The target was phycobilisome degradation protein NblA from Cyanophyceae, with the sequence MTDNPSTLRMEQQFRLKMLGDAVKGASHEQLEELFLEASRQLMLKDNWIHQMFRECHFSGFPGLKKST

The starting binder was a nanobody, numbered sequentially along its chain: QVQLVESGGGLVQAGDSLRLSCAASGRTSDTYTMAWFRQAPGKEREFVAAIFLLLDVTYYADSVRGRFTISKDNAKNTVNLRMNSLKSEDTAIYYCAADTEFILGPPPNEEEYDYWGQGTQVTVSS

Structure prediction before any mutation:
Amino acid sequence: MTDNPSTLRMEQQFRLKMLGDAVKGASHEQLEELFLEASRQLMLKDNWIHQMFRECHFSGFPGLKKST
Amino acid sequence: QVQLVESGGGLVQAGDSLRLSCAASGRTSDTYTMAWFRQAPGKEREFVAAIFLLLDVTYYADSVRGRFTISKDNAKNTVNLRMNSLKSEDTAIYYCAADTEFILGPPPNEEEYDYWGQGTQVTVSS
Repeated sequence: MTDNPSTLRMEQQFRLKMLGDAVKGASHEQLEELFLEASRQLMLKDNWIHQMFRECHFSGFPGLKKST
Repeated sequence: QVQLVESGGGLVQAGDSLRLSCAASGRTSDTYTMAWFRQAPGKEREFVAAIFLLLDVTYYADSVRGRFTISKDNAKNTVNLRMNSLKSEDTAIYYCAADTEFILGPPPNEEEYDYWGQGTQVTVSS
């Protein structure tokens, strides 16, 4: 199927369903910890994406320059 | 970086029990899932069991459900696989694996695991 970054792949959808089932038995405290850890990882992935974007600009790829 | 070392393998008879251990070291704070896989001679490596560490939720392949138990020991930073009612079909090299990329729950596919131990042999004679 088409690889669209705006939609989850089938493997990712399955993993999300498994997580949904797993959280049904979790305590409120476990859910708070999971939420904060997921949020921390999202921020770290944002940092890595930003760093890779910066490195592409410094490497001199003409089509990747930030000219706008 | 996470290093994984399996132990506890050996030669046993059908019907026996055996306990495997996986010791994790290094940057273990970013480990979200620990799992056991196994590979019998001439077969593809297959999923056995996993534990999602933040929620203490366990998962098992159908072939081992009811016989095998995965558990964690936070004090020793280890994950254990207790194998009861062993069969000759359980003969394999058992591998410990860790997923450190994100907390989406245990993936069934070995490609999703970042770190692997070297394996420990389990041989079940009839």

All structures and binding outcomes described here were computational predictions, and none was measured experimentally.

The first mutant, L55P with E101D, was predicted to weaken binding and could not be placed reliably on the target. In the baseline (the best design so far), L55 of CDR2 lay against target A22, V23, Q30 and L34, while E101 of CDR3 only grazed target K45. Proline may have distorted the loop and given up hydrophobic contact, although its effect could not be separated from that of the shorter acid.

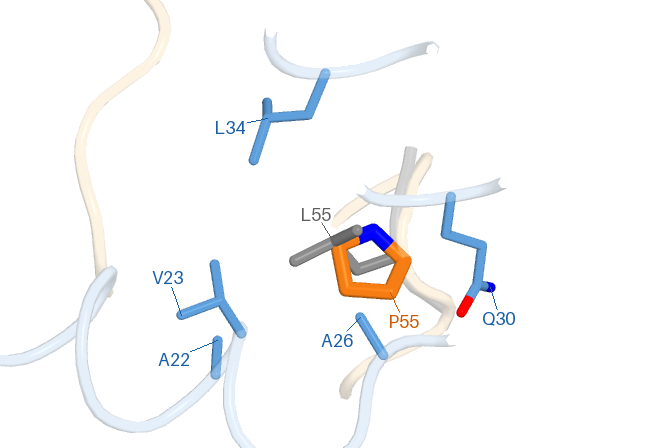
L55P overlaid on the baseline pose near target A22, V23, Q30 and L34, with the old side chain gray, the new one orange and target residues blue. The close-ups each come from a single predicted structure, whose polar contacts are dashed; only those that persist from model to model count as bonds in the text.

D99E, in CDR3, left the ranking essentially unchanged. Neither acid made lasting contact with the target, so the extra length apparently mattered little. Elsewhere, binder Y59 lost its packing against target M18.

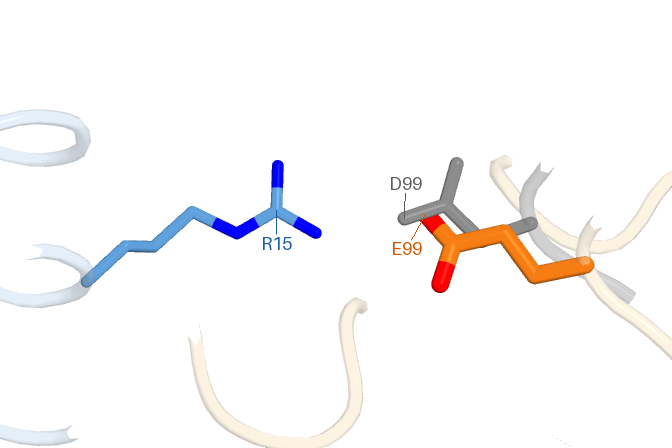
D99E, shown with target R15.

With V57L in CDR2, the nanobody was less likely to bind, by the model. Valine had rested against target A22, whereas the mutant had no dependable binding mode. Since both residues are hydrophobic, leucine's greater length or different branching was the likelier cause.

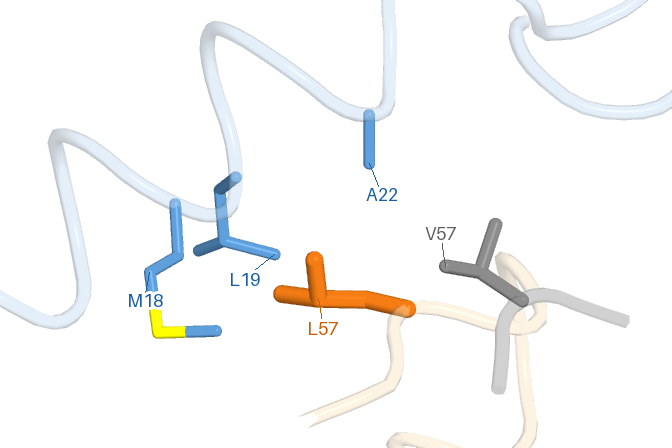
V57L beside target M18, L19 and A22.

The CDR2 pair L54N and L55M ranked lower, with an uncertain placement. L54 had lain along target E33 and E37, and L55 had covered the largely nonpolar patch around target V23 and L34. A polar amide and a flexible methionine may have suited these surfaces less well than the leucines.

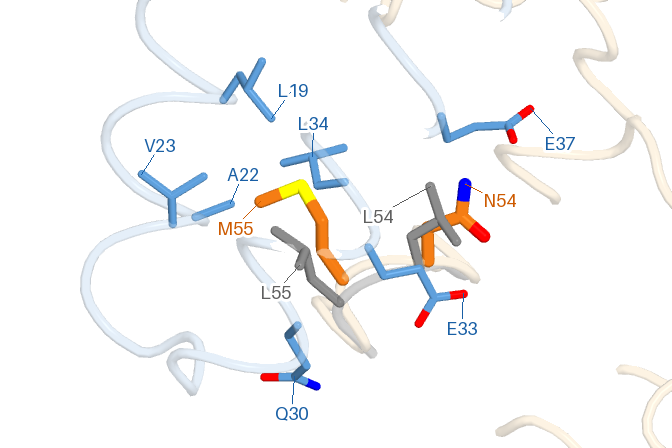
L54N and L55M overlaid on the baseline pose near target V23, E33, L34 and E37.

Combining L54I with Y59D in CDR2 was predicted to weaken binding, and no reliable complex emerged. Isoleucine preserved the hydrophobic character that had faced target E33 and E37, whereas aspartate replaced a ring lying on target M18 with a charge. The latter was chemically more drastic, but neither mutation was isolated.

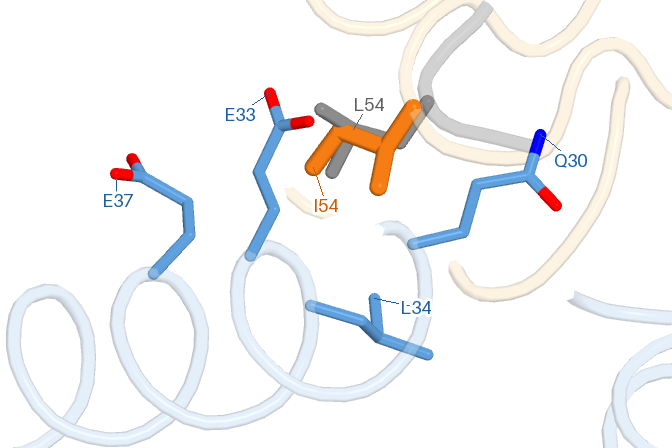
L54I beside target Q30, E33, L34 and E37.

E101W and F102W in CDR3 together ranked level with the baseline. W101 leaned against target K45, which the glutamate had scarcely reached. W102 met target R15 in place of phenylalanine's partners, A38 and Q41, so the larger rings seemed to exchange contacts without net benefit.

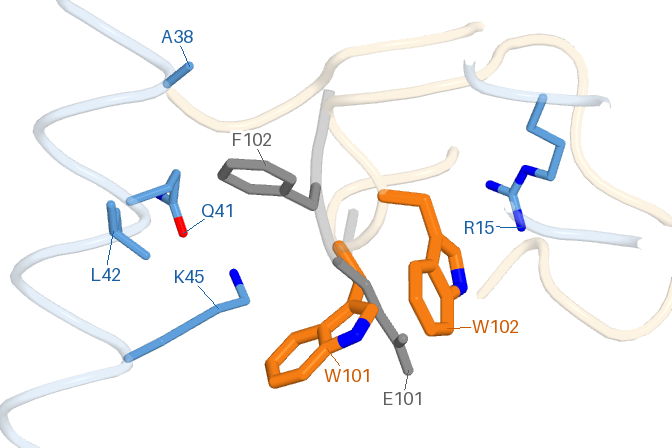
E101W and F102W among target R15, A38, Q41 and K45.

The mutant carrying L54T and D99F ranked lower, and its position on the target was unresolved. Threonine offered less nonpolar surface to target E33 and E37 than leucine had. D99 had lacked a steady target partner, so any harm from phenylalanine may have arisen within the nanobody.

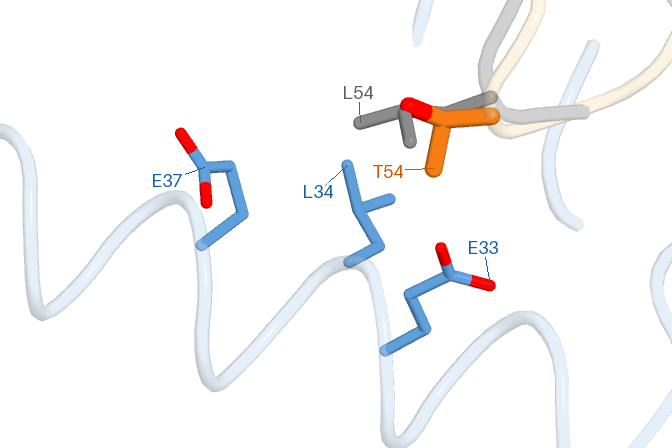
L54T beside target E33, L34 and E37.

Y32R in CDR1 with F52Y in CDR2 made binding less likely, by the model, and gave no trustworthy pose. Y32 had both packed against and hydrogen-bonded to target E37 and Q41, while F52 had contacted target L19. Arginine might have paired with target E37, but it also brought positive charge near target R40, and the new tyrosine added a hydroxyl at a hydrophobic contact.

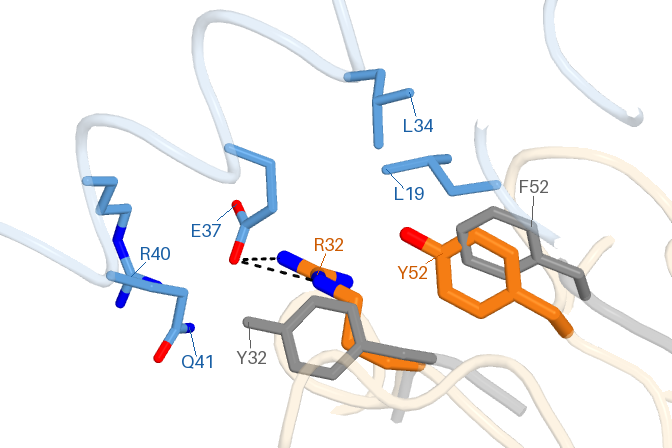
Y32R and F52Y with target L19, E37, R40 and Q41.

I103L and G105E, both in CDR3, were predicted to weaken binding, again without a settled pose. I103 had made no persistent target contact and G105 had only brushed target R15, so the contacts explained little. Losing glycine's backbone freedom was one possibility.

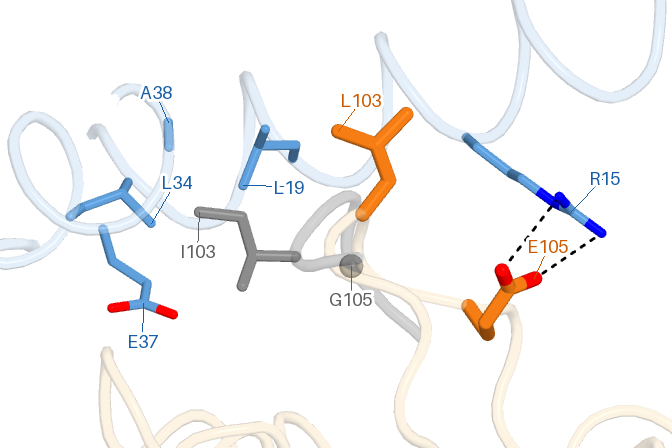
I103L and G105E near target R15, L19, L34 and A38.

L54I paired with L104F ranked higher and became the baseline. I54 kept leucine's contacts with target E33 and E37 and also reached L34, while the CDR3 residue at 104 moved from target R15 to L19. Both thus gained hydrophobic partners, a plausible source of their joint advantage. The result also cast suspicion on Y59D in the earlier isoleucine mutant.

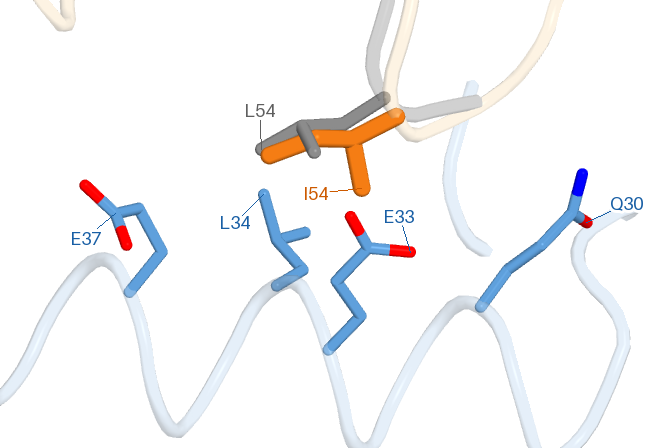
L54I with target Q30, E33, L34 and E37.

Adding F104W and P106L to CDR3 produced no clear change in predicted binding, and neither was kept. Tryptophan retained phenylalanine's contact with target L19 and extended to R15. L106 settled against target M18, where proline had only skimmed F14, R15 and M18. This surface seemed to accept more bulk without rewarding it.

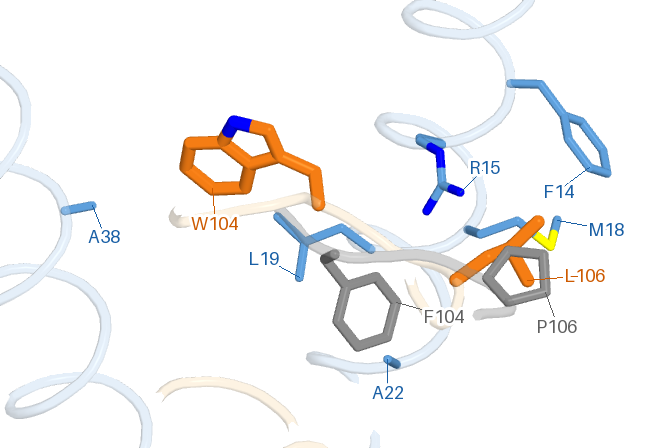
F104W and P106L beside target F14, R15, M18 and L19.

Y32M with L55D ranked far lower and lacked a credible pose. Methionine could not reproduce tyrosine's hydrogen bonds to target E37 and Q41. Aspartate put a charge where leucine had met target A22, V23 and L34, and stripping water from a charge is costly on such a surface, though either mutation could have contributed.

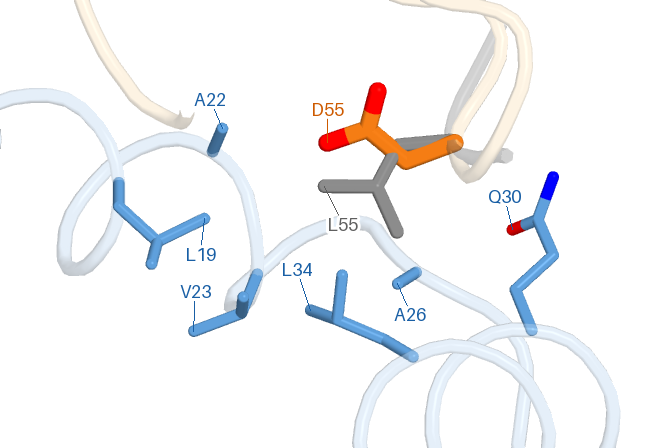
L55D overlaid on the baseline pose near target A22, V23, Q30 and L34.

On its own, I54H was predicted to weaken binding sharply, leaving the complex poorly defined. Isoleucine had fitted against target E33, L34 and E37. Histidine's flat, polar ring was probably a poor substitute on a surface formed by leucine and the carbon stems of the glutamates.

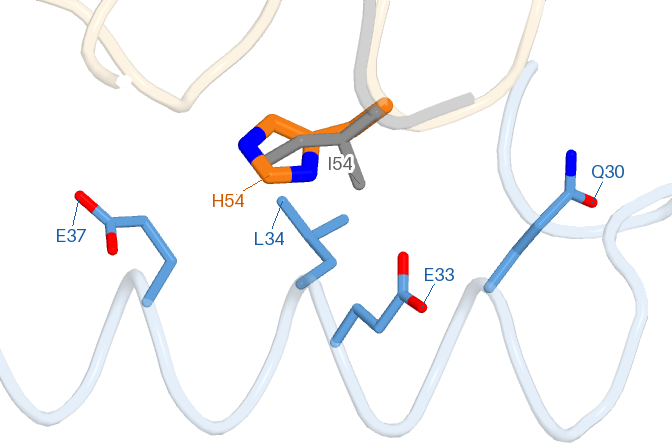
I54H beside target E33, L34 and E37.

The Y32E and F102V mutant was less likely to bind, by the model. E32 still touched target E37 but lost tyrosine's hydrogen bonds and set acid against acid. V102 kept phenylalanine's contacts in this baseline, target L34, E37, A38 and Q41, and added a backbone hydrogen bond to Q41. Binder T100 also gained a backbone bond to target Q41, and binder E101 a salt bridge to target K45. Charge repulsion may have outweighed these gains, along with the loss of binder F104 from target L19 and of binder D56 from target Q30.

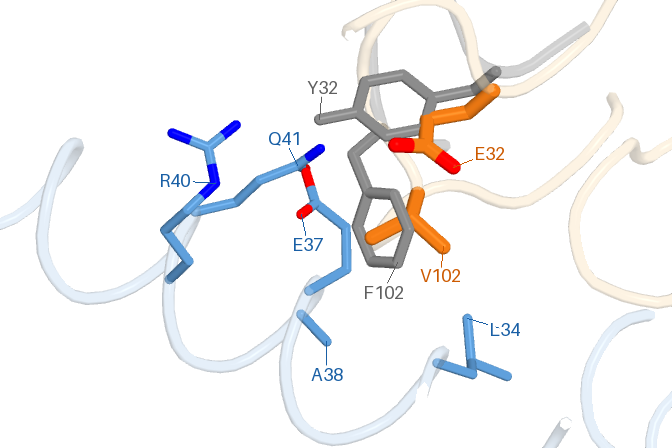
Y32E and F102V with target L34, E37, A38 and Q41.

Reverting through I54L, together with P107A in CDR3, lowered the ranking. Leucine touched target L34 and E37 but missed E33, while alanine came only marginally near target R15, where proline had held no steady contact. This was consistent with a better fit for isoleucine, although removing proline could also have loosened CDR3.

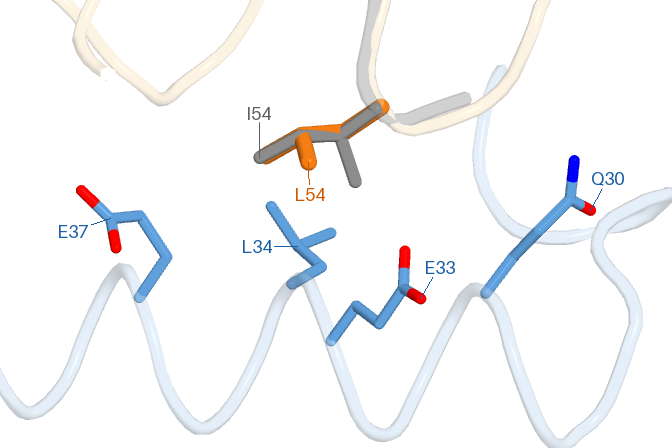
I54L beside target E33, L34 and E37.

Y32I with F102L was predicted to strengthen binding, and both were carried forward. I32 lay against target E37 without tyrosine's hydrogen bonds, which were evidently dispensable in this combination. L102 contacted target L34, E37 and A38, and the backbones of L102 and binder T100 hydrogen-bonded to target Q41. Binder D30 also no longer sat close to the like-charged target E37. Smaller side chains may have let the backbone approach target Q41, as in the preceding mutant at these positions, but now without an added acid.

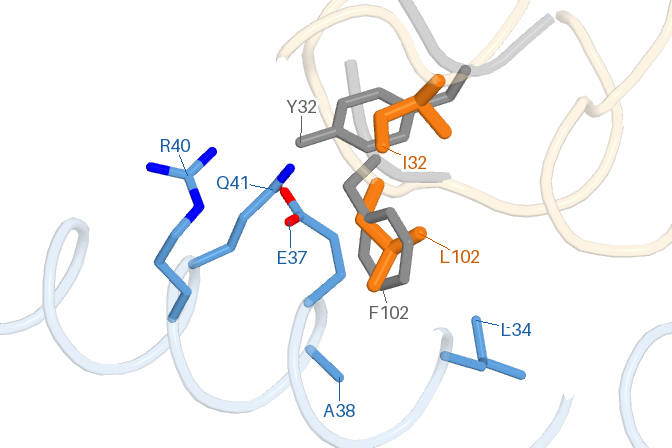
Y32I and F102L with target L34, E37, A38 and Q41.

D99L ranked higher still and entered the baseline. Like aspartate, leucine made no sustained target contact, but the backbone hydrogen bond to target R15 passed from binder G105 to P106. The benefit was therefore probably indirect, perhaps through the shape of CDR3 or the removal of a charge that D99E had preserved.

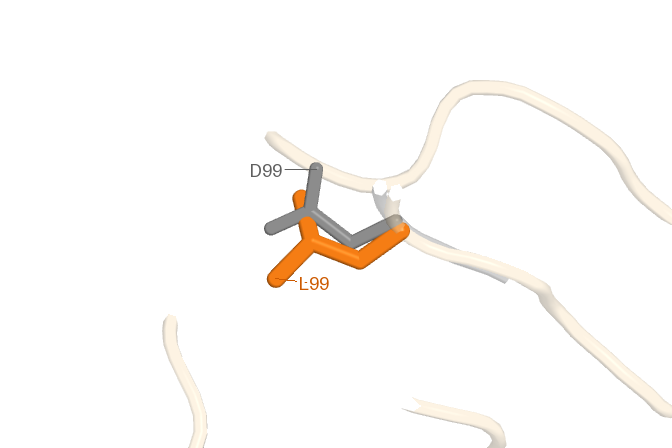
D99L, with no target residue close enough to be drawn.

D30H in CDR1 with I54Q made binding less likely, by the model. Histidine hydrogen-bonded to target E37 and lay against R40, which aspartate had hardly touched. Glutamine, however, kept only the contact with target L34, giving up isoleucine's packing against E33 and E37 and its backbone hydrogen bond to Q30. Those losses plausibly dominated, in line with the other polar residues tried at 54.

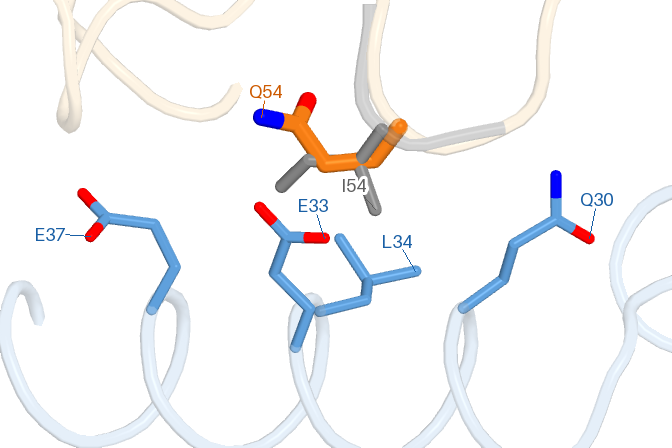
I54Q beside target Q30, E33, L34 and E37.

Y59Q with E101D was predicted to weaken binding. Position 59 only grazed target M18 with either side chain. E101 had formed a salt bridge with target K45, whereas aspartate barely reached K45 or Q41, suggesting that the acid was too short. Binder P106 gained packing against target R15, but this did not compensate.

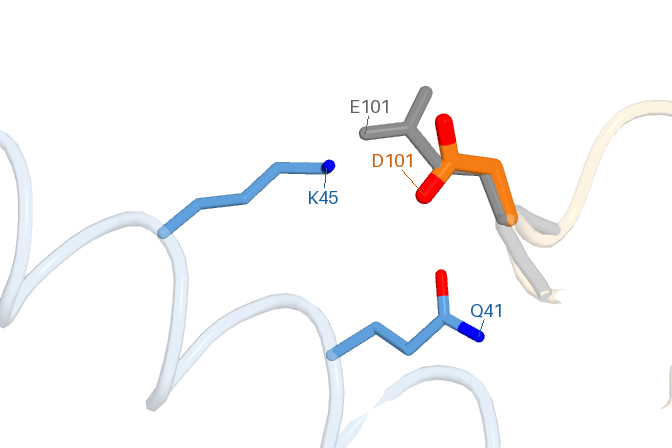
E101D with target Q41 and K45.

The best design overall carried Y32I, L54I, D99L, F102L and L104F. It ranked far above the starting nanobody, although its predicted interface was only moderately confident. Its sequence was QVQLVESGGGLVQAGDSLRLSCAASGRTSDTITMAWFRQAPGKEREFVAAIFLILDVTYYADSVRGRFTISKDNAKNTVNLRMNSLKSEDTAIYYCAALTELIFGPPPNEEEYDYWGQGTQVTVSS

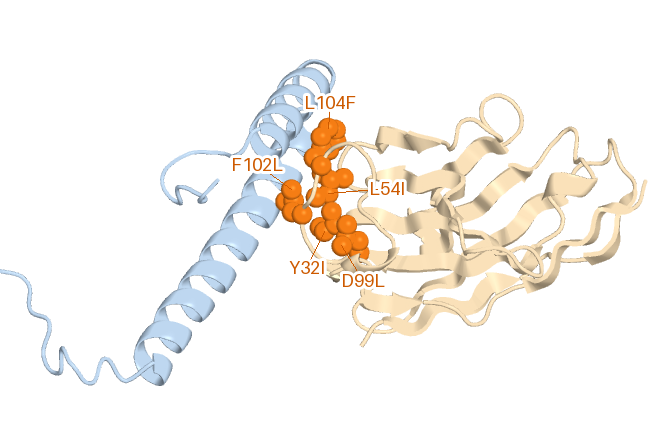
The final complex, with the target pale blue, the binder pale orange and side chains that differ from the start as orange spheres.

Taken together, the predictions favored hydrophobic side chains laid across the target's helices. Around target E33, L34 and E37, they favored isoleucine at binder positions 32 and 54, with F52 and L55 against L34 and leucine at 102 against E37 and A38. Target M18, L19 and A22 accommodated an aromatic ring at binder 104, while binder I103 and P106 covered target R15 and F14. Away from direct contact, leucine was preferred to aspartate at binder 99. Most of these preferences came from paired mutations and remained inferences.

The favored polar contacts came largely from the binder's backbone: I54 to target Q30, T100 and L102 to target Q41, and F104 and P106 to target R15. Binder D56 added a hydrogen bond to target Q30, and a glutamate at 101 was long enough to pair with target K45. The predictions argued against polar residues at binder 54 and leucine at 57 and, less directly, against proline or aspartate at 55, a charge at 32 and the loss of glycine at 105. Tryptophans in CDR3 brought no predicted gain.